# Designing a helical minibinder against a Pseudomonas valyl-tRNA synthetase

The target is valyl-tRNA synthetase from Pseudomonas, and the sequence used here may represent just one domain.

Target sequence: MKGSKTLSAMLAATLLATQGCERHEERIFHMIRCTMAASIEKQNDSVIAKSWEITGLYMRENGIKKNPAALTAIAANIRDEIMGPPNSSWDERDARVTEIVNSEFCTAYLNLLQPK

The site is mostly helical. It includes nonpolar residues such as Met36, Ile40, Trp52, Met83 and Trp90, alongside charged ones such as Asp45, Arg79, Arg93 and Asp94. The binder has 75 residues and meets the site with two helices.

Starting binder: MRRRRRRRREEEEEYILFLVMLFMIRLRQYYRRYRRRRAARRGAAGAEEEEEEKRAFDRAMDELWEEFKRLARSL

Co-folded model of the target and the binder:
């Protein structure tokens, strides 16, 4: 039973095959994350509503099926990122919110949601 | 039967996304309330007062999170 090269090739193929699924889930995570941070820093409710509409359309157009566990994990991760560890100060929380809003993904995403 | 399964799955996906949206809206409301209160406070209005608000916020978030999980489990 000597298949270390074959096992390595199967692991590499498995990782490559999951990149497409992770890319969709990763994009949904970043969309929700950006929406949350922007909603905290800004007071534009229409951006929030549009973001949820776009997230739903993205899932439908790509045939992405989300179960409650996956979306619950996304919500938990975003909550934990913003609030930080128990000793995190309010200034540190505000800094994380601002960092998310100013991220490359979020900047591009929010520009798409702005009314013209 | 298969129509029912498909419809139930679609309803669950829509409902859980709606629940996530509601959780985020409530988190935003609590967080913005804190920011407004802090901005209205002058100077170093006491580290103890700020820490008490932080604990109250954290408790409110824990309660909101448990309510969200309870609703999500009902799916």
């Amino acid at each position: 039973m000597k298949g270390s090269k074959t096992l390595s090739a199967m692991l590499a193929a498995t990782l490559l095959a999951t990149q497409g699924c992770e890319r969709h889930e990763e994009r949904i995570f970043h969309m929700i994350r950006c929406t949350m941070a922007a909603s905290i820093e800004k007071q534009n409710d229409s951006v929030i509503a549009k973001s949820w509409e776009i997230t739903g359309l993205y899932m439908r157009e790509n045939g992405i099926k989300k179960n409650p566990a996956a979306l619950t994990a996304i919500a938990a991760n975003i909550r934990d990122e913003i609030m930080g560890p128990p000793n995190s100060s309010w200034d540190e929380r505000d800094a994380r919110v601002t960092e998310i809003v100013n991220s490359e993904f979020c900047t591009a995403y929010l520009n798409l949601l702005q009314p013209k | 039967m298969r129509r029912r399964r498909r419809r139930r799955r679609e309803e669950e996906e829509e409902y859980i996304l709606f629940l996530v949206m509601l959780f985020m809206i409530r988190l935003r409301q609590y967080y913005r309330r804190y920011r407004r209160r802090r901005a209205a406070r002058r100077g170093a209005a006491g580290a103890e007062e700020e820490e008490e608000e932080k604990r109250a916020f954290d408790r409110a978030m824990d309660e909101l999170w448990e309510e969200f999980k309870r609703l999500a489990r009902s799916l």

All structures and binding effects here are calculated estimates that only experiments could confirm. Each step edits the parent sequence, meaning the best design so far. Residues belong to the binder unless identified as the target's.

## Step 1: tyrosine in place of Met21, aspartate in place of Phe23, lysine in place of Arg28, tryptophan in place of Tyr31

Met21 touches the target's Trp52, and Phe23 its Arg79. Arg28 forms a salt bridge with the target's Asp45, while Tyr31 lies against its Ile40, Ile82, Trp90 and Arg93 and hydrogen-bonds to its Asp94.

The variant is predicted to bind far worse and has no reliable pose. Losing Tyr31's combination of packing and hydrogen bonding may matter, but no edit can be singled out.

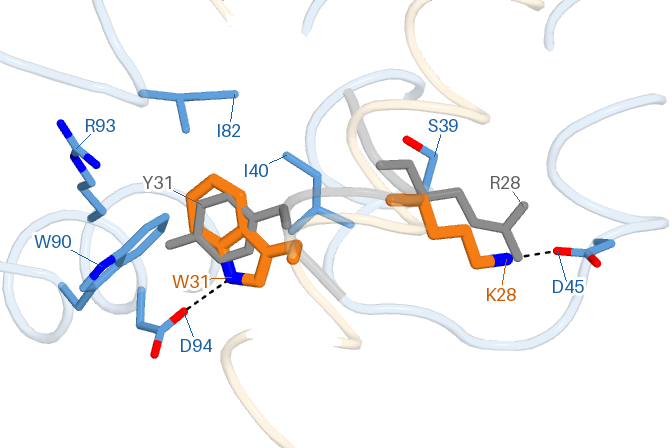
Tryptophan in place of Tyr31 and lysine in place of Arg28 (old side chains gray, new orange), with the target's Ser39, Asp45, Trp90 and Asp94 in blue. In every panel, a dashed line is a polar contact in that particular model; only those that persist from model to model count as bonds in the text.

## Step 2: tyrosine in place of both Arg35 and Phe57

Arg35 hydrogen-bonds to the backbone of the target's Ile40, and Phe57 rests on its Met83 and Trp90.

The calculation strongly disfavors the pair and cannot place the binder with confidence. Arginine's reach may be missed, or the hydroxyl at 57 may suit its nonpolar neighbors poorly.

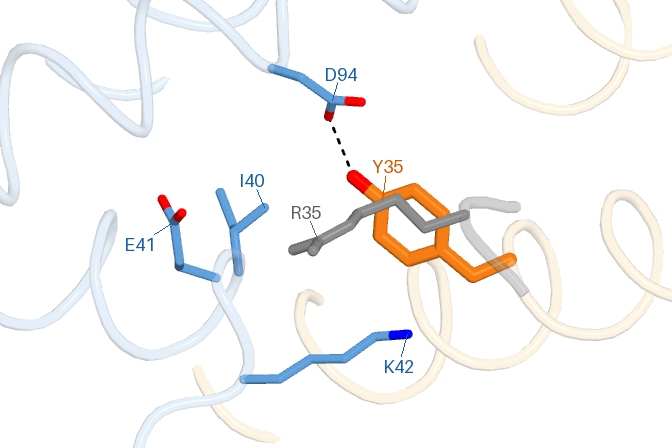
Tyrosine in place of Arg35, near the target's Ile40, Glu41 and Asp94.

## Step 3: glutamine in place of Val20, tyrosine in place of Leu27

Val20 contacts the target's Trp52 and Leu71, and Leu27 its Met36.

Predicted affinity is lower. Gln20 hydrogen-bonds to the backbone of the target's Leu71, and Tyr27 reaches its Ile40 and Met83. However, Met24 loses the target's Trp52, and Tyr31 loses a hydrogen bond. These larger, more polar residues may unsettle the packing around them.

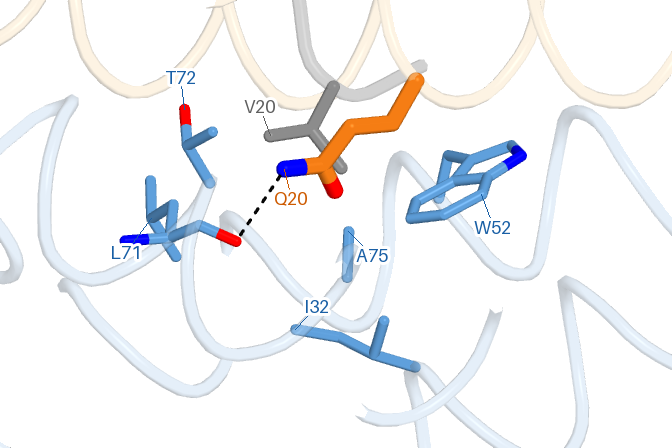
Glutamine in place of Val20, near the target's Trp52, Leu71 and Ala75.

## Step 4: serine in place of Tyr31, glutamate in place of Arg35

Both original residues touch the target's Ile40, and Tyr31 also bonds to its Asp94.

This variant is expected to be a much weaker binder, and its pose is uncertain. Serine probably cannot fill the ring's space, and glutamate may be repelled by the target's Asp94.

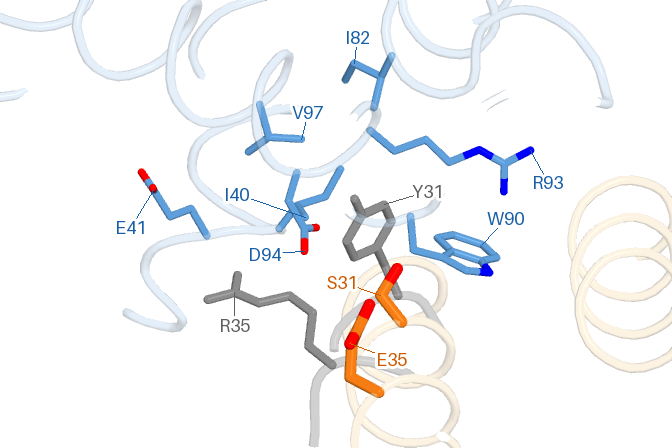
Serine in place of Tyr31 and glutamate in place of Arg35, near the target's Ile40, Trp90 and Asp94.

## Step 5: alanine in place of Glu50, phenylalanine in place of Trp65

Glu50 leans on the target's Trp90. Trp65 covers its Thr72, Ala75, Ala76 and Arg79.

Together the edits are predicted to diminish binding. Phe65 keeps the same partners, but Ala50 makes no lasting contact and Arg35 loses its backbone hydrogen bond. Those losses or the smaller ring could be responsible.

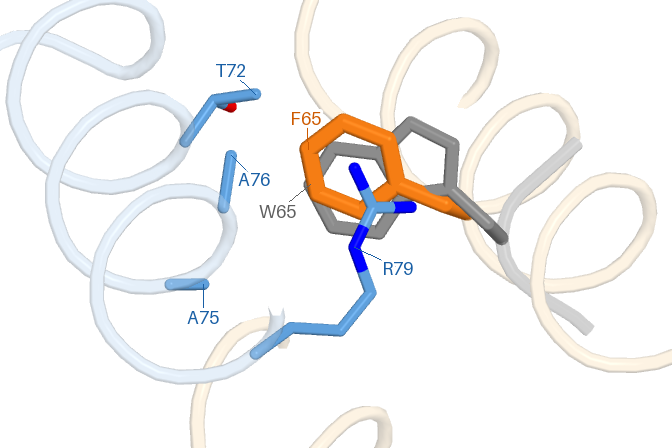
Phenylalanine in place of Trp65, near the target's Thr72, Ala75, Ala76 and Arg79.

## Step 6: tyrosine in place of Phe23, leucine in place of Arg32

Phe23 lies against the target's Arg79, and Arg32 against its Ile40.

The design is predicted to bind better and becomes the parent sequence. Both contacts persist, Leu32 adds the target's Gln43, and Leu27 gains its Arg79. Leucine plausibly suits an isoleucine neighbor better than a charged residue does, though either edit could supply the gain.

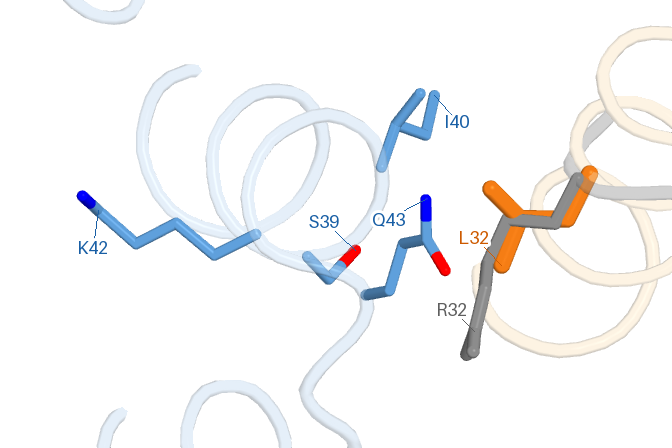
Leucine in place of Arg32, near the target's Ile40 and Gln43.

## Step 7: histidine in place of Arg35

Arg35 still donates a hydrogen bond to the backbone of the target's Ile40.

The calculation disfavors this edit. His35 bonds to the target's Asp94 instead, and Leu32 loses its contact with the target's Gln43. Since this edit stands alone, it suggests that arginine's length or charge matters here.

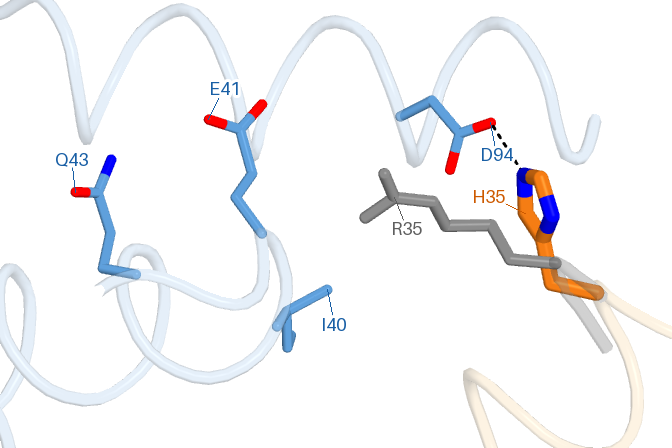
Histidine in place of Arg35, near the target's Ile40, Gln43 and Asp94.

## Step 8: glutamate in place of Asp58, leucine in place of Ala72

Asp58 forms a salt bridge with the target's Arg93. Ala72 only grazes its Pro68 and Thr72.

Predicted affinity is higher, and both edits are carried forward. Glu58 trades the salt bridge for contact with the target's Met83, while Leu72 stays marginal. Phe57 gains the target's Arg93 and Arg35 its Trp90, although Lys54 loses hydrogen bonds. Improved packing may outweigh the lost polar contacts.

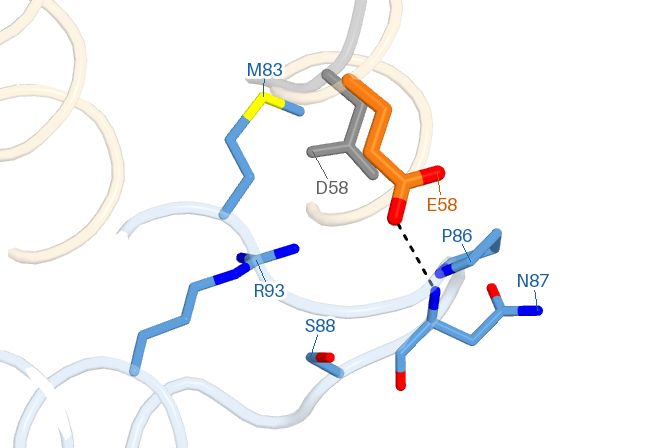
Glutamate in place of Asp58, near the target's Met83 and Arg93.

## Step 9: valine in place of both Glu51 and Glu58

Glu51 has no persistent partner, while Glu58 touches the target's Met83.

The result is expected to be a far weaker binder. Neither valine holds a contact with the target. Besides the lost reach at 58, valine's branching near the backbone may destabilize the second helix.

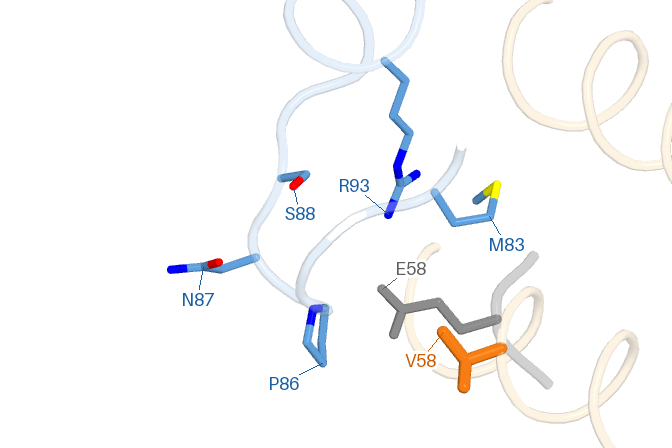
Valine in place of Glu58, near the target's Met83, Pro86 and Arg93.

## Step 10: arginine in place of Tyr23, tryptophan in place of Met24, tyrosine in place of both Leu27 and Phe57

Tyr23 touches the target's Ala75, and Met24 nestles among its Ile32, Met36, Trp52, Ala75 and Ile78. Leu27 meets the target's Met36 and Arg79, and Phe57 its Met83, Trp90 and Arg93.

Predicted affinity is much lower, and no dependable pose emerges. Crowding at the enclosed position 24 is one possible cause among several.

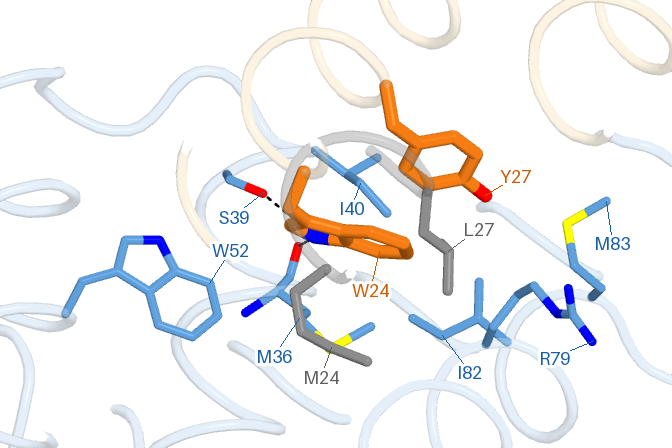
Tryptophan in place of Met24 and tyrosine in place of Leu27, near the target's Met36, Trp52 and Arg79.

## Step 11: leucine in place of Arg28, phenylalanine in place of both Arg38 and Trp65, alanine in place of Arg41

Arg28 touches the target's Ile40 and bonds to its Ser39 backbone. Arg38 rests on the target's Trp90, Arg41 has no regular partner, and Trp65 spans the target's surface from Thr72 to Arg79.

The set is predicted to boost binding, so all four edits join the parent sequence. Leu28 contacts the target's Met36, Ser39, Ile40, Asn44 and Asp45, and both phenylalanines keep their predecessors' partners. Broader nonpolar packing may explain the gain. Phe65 also appeared in the disfavored step 5, so its own effect is unresolved.

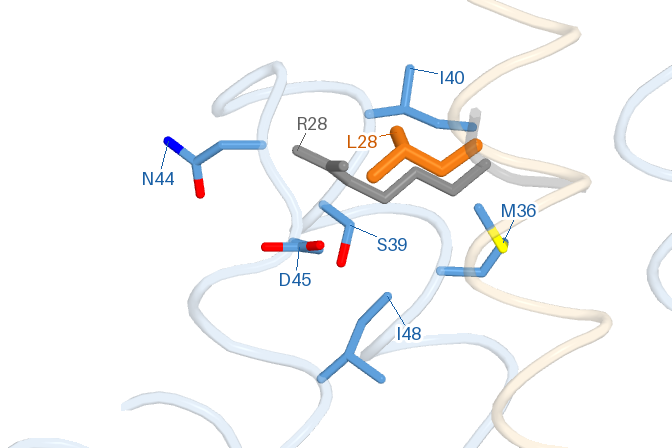
Leucine in place of Arg28, near the target's Met36, Ser39, Ile40 and Asp45.

## Step 12: histidine in place of Leu28, valine in place of Phe68

Leu28 sits by the target's Met36 and Ile40, and Phe68 covers its Ala75.

The variant is predicted to bind much worse, with its placement in doubt. A polar ring at 28 and a shorter side chain at 68 could each weaken nonpolar packing.

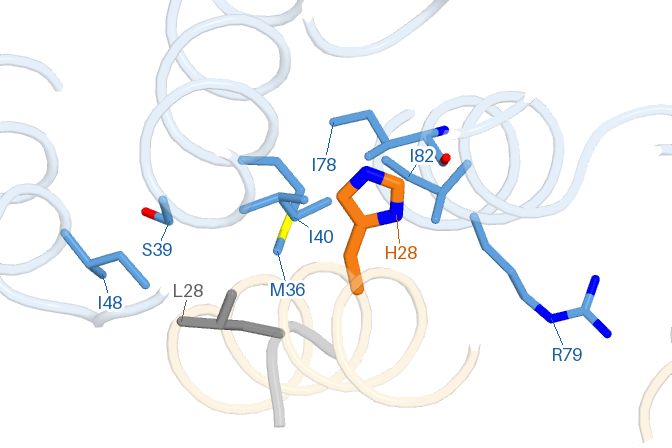
Histidine in place of Leu28, with the variant laid onto the earlier design's pose, near the target's Met36, Ser39 and Ile40.

## Step 13: phenylalanine in place of Leu27

Leu27 now contacts only the target's Met36.

The calculation favors this edit, and it is carried forward. Phe27 keeps that contact and adds the target's Ile40, Arg79 and Ile82, probably filling space that leucine leaves open. Tyrosine here accompanied lower predicted affinity in steps 3 and 10, perhaps because of its hydroxyl, but it was never tested alone.

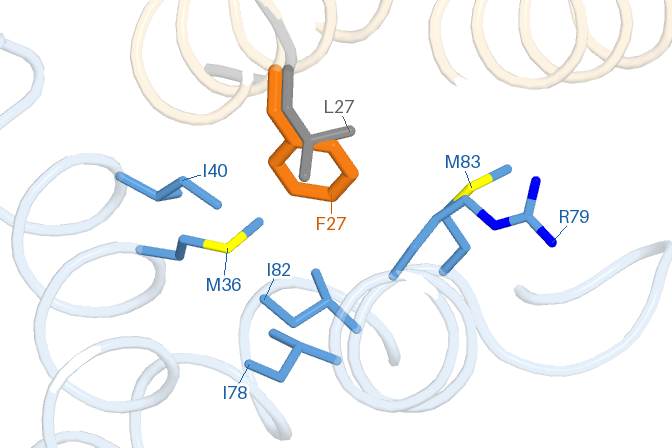
Phenylalanine in place of Leu27, near the target's Met36, Ile40, Arg79 and Ile82.

## Step 14: alanine in place of Glu13, threonine in place of Val20, leucine in place of Met21, tyrosine in place of Phe65

Glu13 forms a salt bridge with the target's Lys66. Val20 and Met21 share its Trp52, Val20 also touches its Leu71, and Phe65 spans its Thr72 to Arg79.

Predicted affinity is about the same, and the parent sequence stays. The salt bridge disappears, Thr20 and Leu21 touch only the target's Trp52, and Tyr65 adds a hydrogen bond to the backbone of its Thr72. The edits may each be mild, or their effects may cancel.

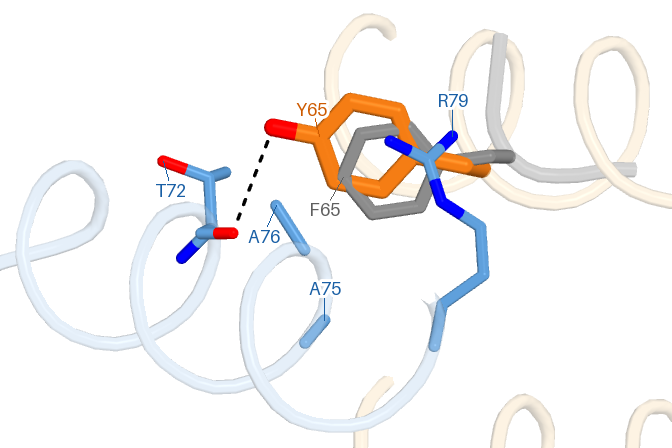
Tyrosine in place of Phe65, near the target's Thr72, Ala75, Ala76 and Arg79.

## Step 15: lysine in place of Tyr23, glutamate in place of Phe65

Both rings touch the target's Ala75, and Phe65 also meets its Thr72, Ala76 and Arg79.

These edits are predicted to diminish binding sharply. The binder shifts, Lys23 only brushes the target, and Glu65 has no stable contact. Charged side chains probably make poor covers for the target's small, nonpolar alanines.

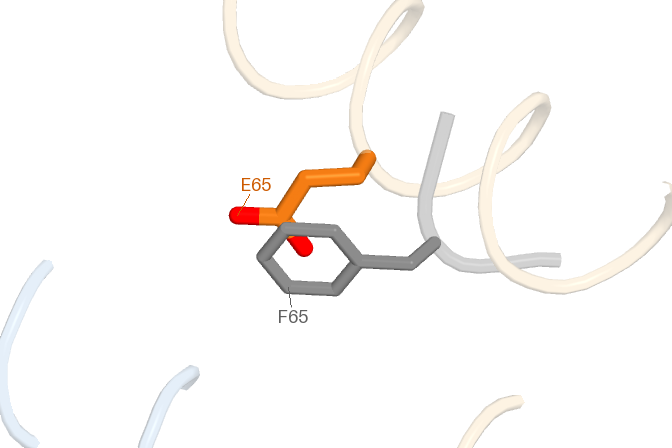
Glutamate in place of Phe65, with the old binder laid onto the new pose and no target residue close enough to draw.

## Step 16: arginine in place of both Glu14 and Phe65, methionine in place of Leu17, leucine in place of Phe57

Glu14 pairs with the target's Arg60, and Leu17 contacts its Trp52, Met59 and Lys66. Phe57 lies on the target's Met83, Trp90 and Arg93, and Phe65 on the patch around its Ala75.

A much weaker binder is expected. Met17 keeps those partners, but Leu57 hardly reaches the target and neither arginine finds a steady contact. Lost aromatic packing and repulsion from the target's Arg60 and Arg79 may both contribute.

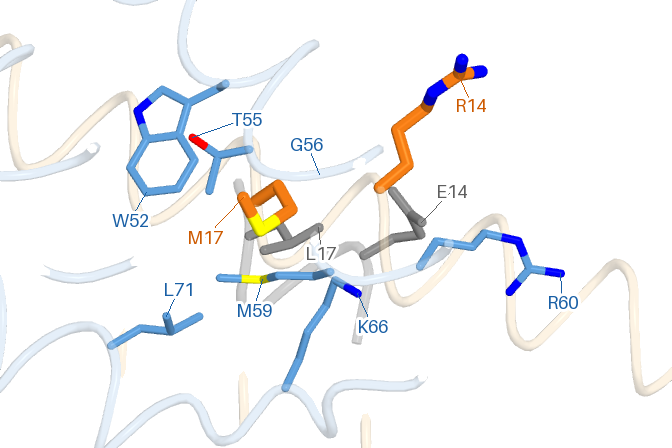
Methionine in place of Leu17 and arginine in place of Glu14, near the target's Trp52, Met59, Arg60 and Lys66.

## Step 17: phenylalanine in place of Arg35, alanine in place of Glu58

Arg35 now rests on the target's Trp90 and forms a salt bridge with its Asp94. Glu58 only skims its Met83, Pro86 and Asn87.

The pair is heavily disfavored by the calculation, which yields no trustworthy pose. Phenylalanine cannot form the salt bridge, a plausible cost, though Ala58 may contribute too.

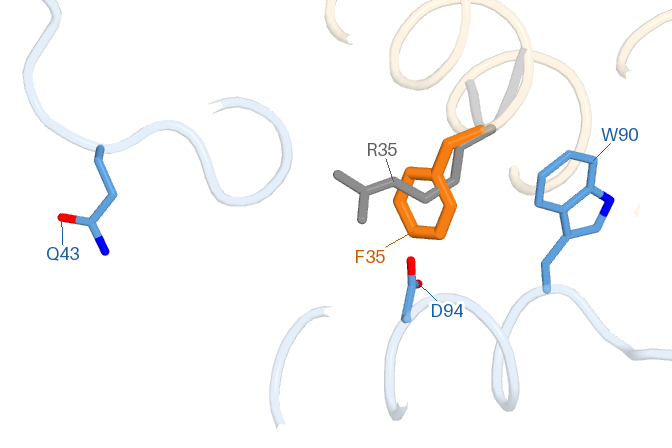
Phenylalanine in place of Arg35, near the target's Gln43, Trp90 and Asp94.

## Step 18: serine in place of Leu28, isoleucine in place of Arg35, glutamine in place of Phe57, aspartate in place of Met61

Leu28 contacts the target's Ser39, Ile40, Asn44 and Asp45, and Arg35 pairs with its Asp94. Phe57 and Met61 share the target's Met83.

Predicted affinity is far lower, and the binder's position is unclear. Removing a salt bridge while making three nonpolar residues polar probably weakens the hold of both helices.

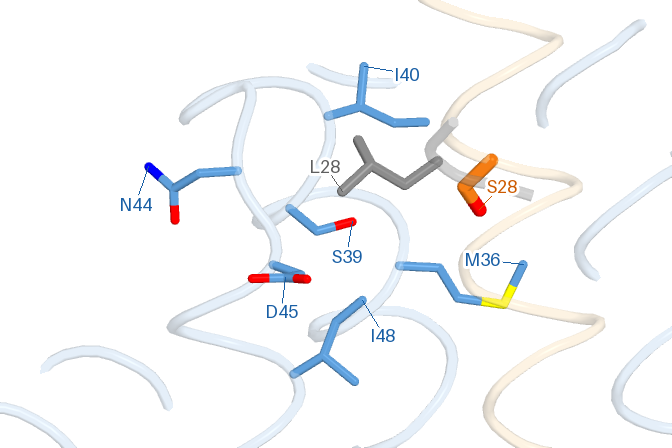
Serine in place of Leu28, with the variant laid onto the earlier design's pose, near the target's Ser39, Ile40, Asn44 and Asp45.

## The final design

The best design comes from step 13. It carries Tyr23, Phe27, Leu28, Leu32, Phe38, Ala41, Glu58, Phe65 and Leu72. It is predicted to bind far better than the starting binder, and its interface is modelled with confidence.

Final binder: MRRRRRRRREEEEEYILFLVMLYMIRFLQYYLRYRRRFAAARGAAGAEEEEEEKRAFERAMDELFEEFKRLLRSL

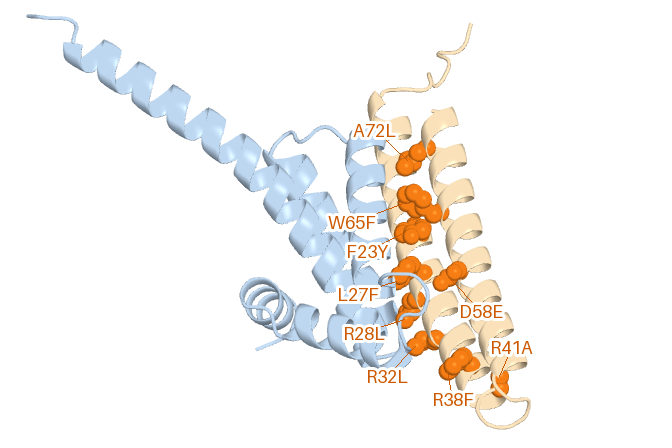
The final complex, with the target pale blue, the binder pale orange and side chains that differ from the start as orange spheres.

## What this target wants from a binder

The predictions favor a largely nonpolar face on the first helix. Leu17, Val20, Met21 and Met24 gather around the target's Trp52, while Phe27 and Leu28 cover the region around its Ile40. Tyr31 supplies both ring packing and hydrogen bonds to the target's Asp94, with the long, positive Arg35 alongside. Every variant replacing Arg35 is disfavored.

On the second helix, the predictions favor Phe57 and Met61 against the target's Met83, and an aromatic ring at 65 over its Ala75 and Ala76. Phenylalanine and tyrosine both appear acceptable at 65. Glutamate is the favored residue at 58, although its sparse contacts do not explain why.

The calculations argue against charges at 23 and 65, polar residues at 28, extra bulk at 24, and replacing Tyr31 or Phe57. Most of this evidence comes from combined edits, so the firmest predicted preferences are the two tested alone: phenylalanine over leucine at 27, and arginine over histidine at 35.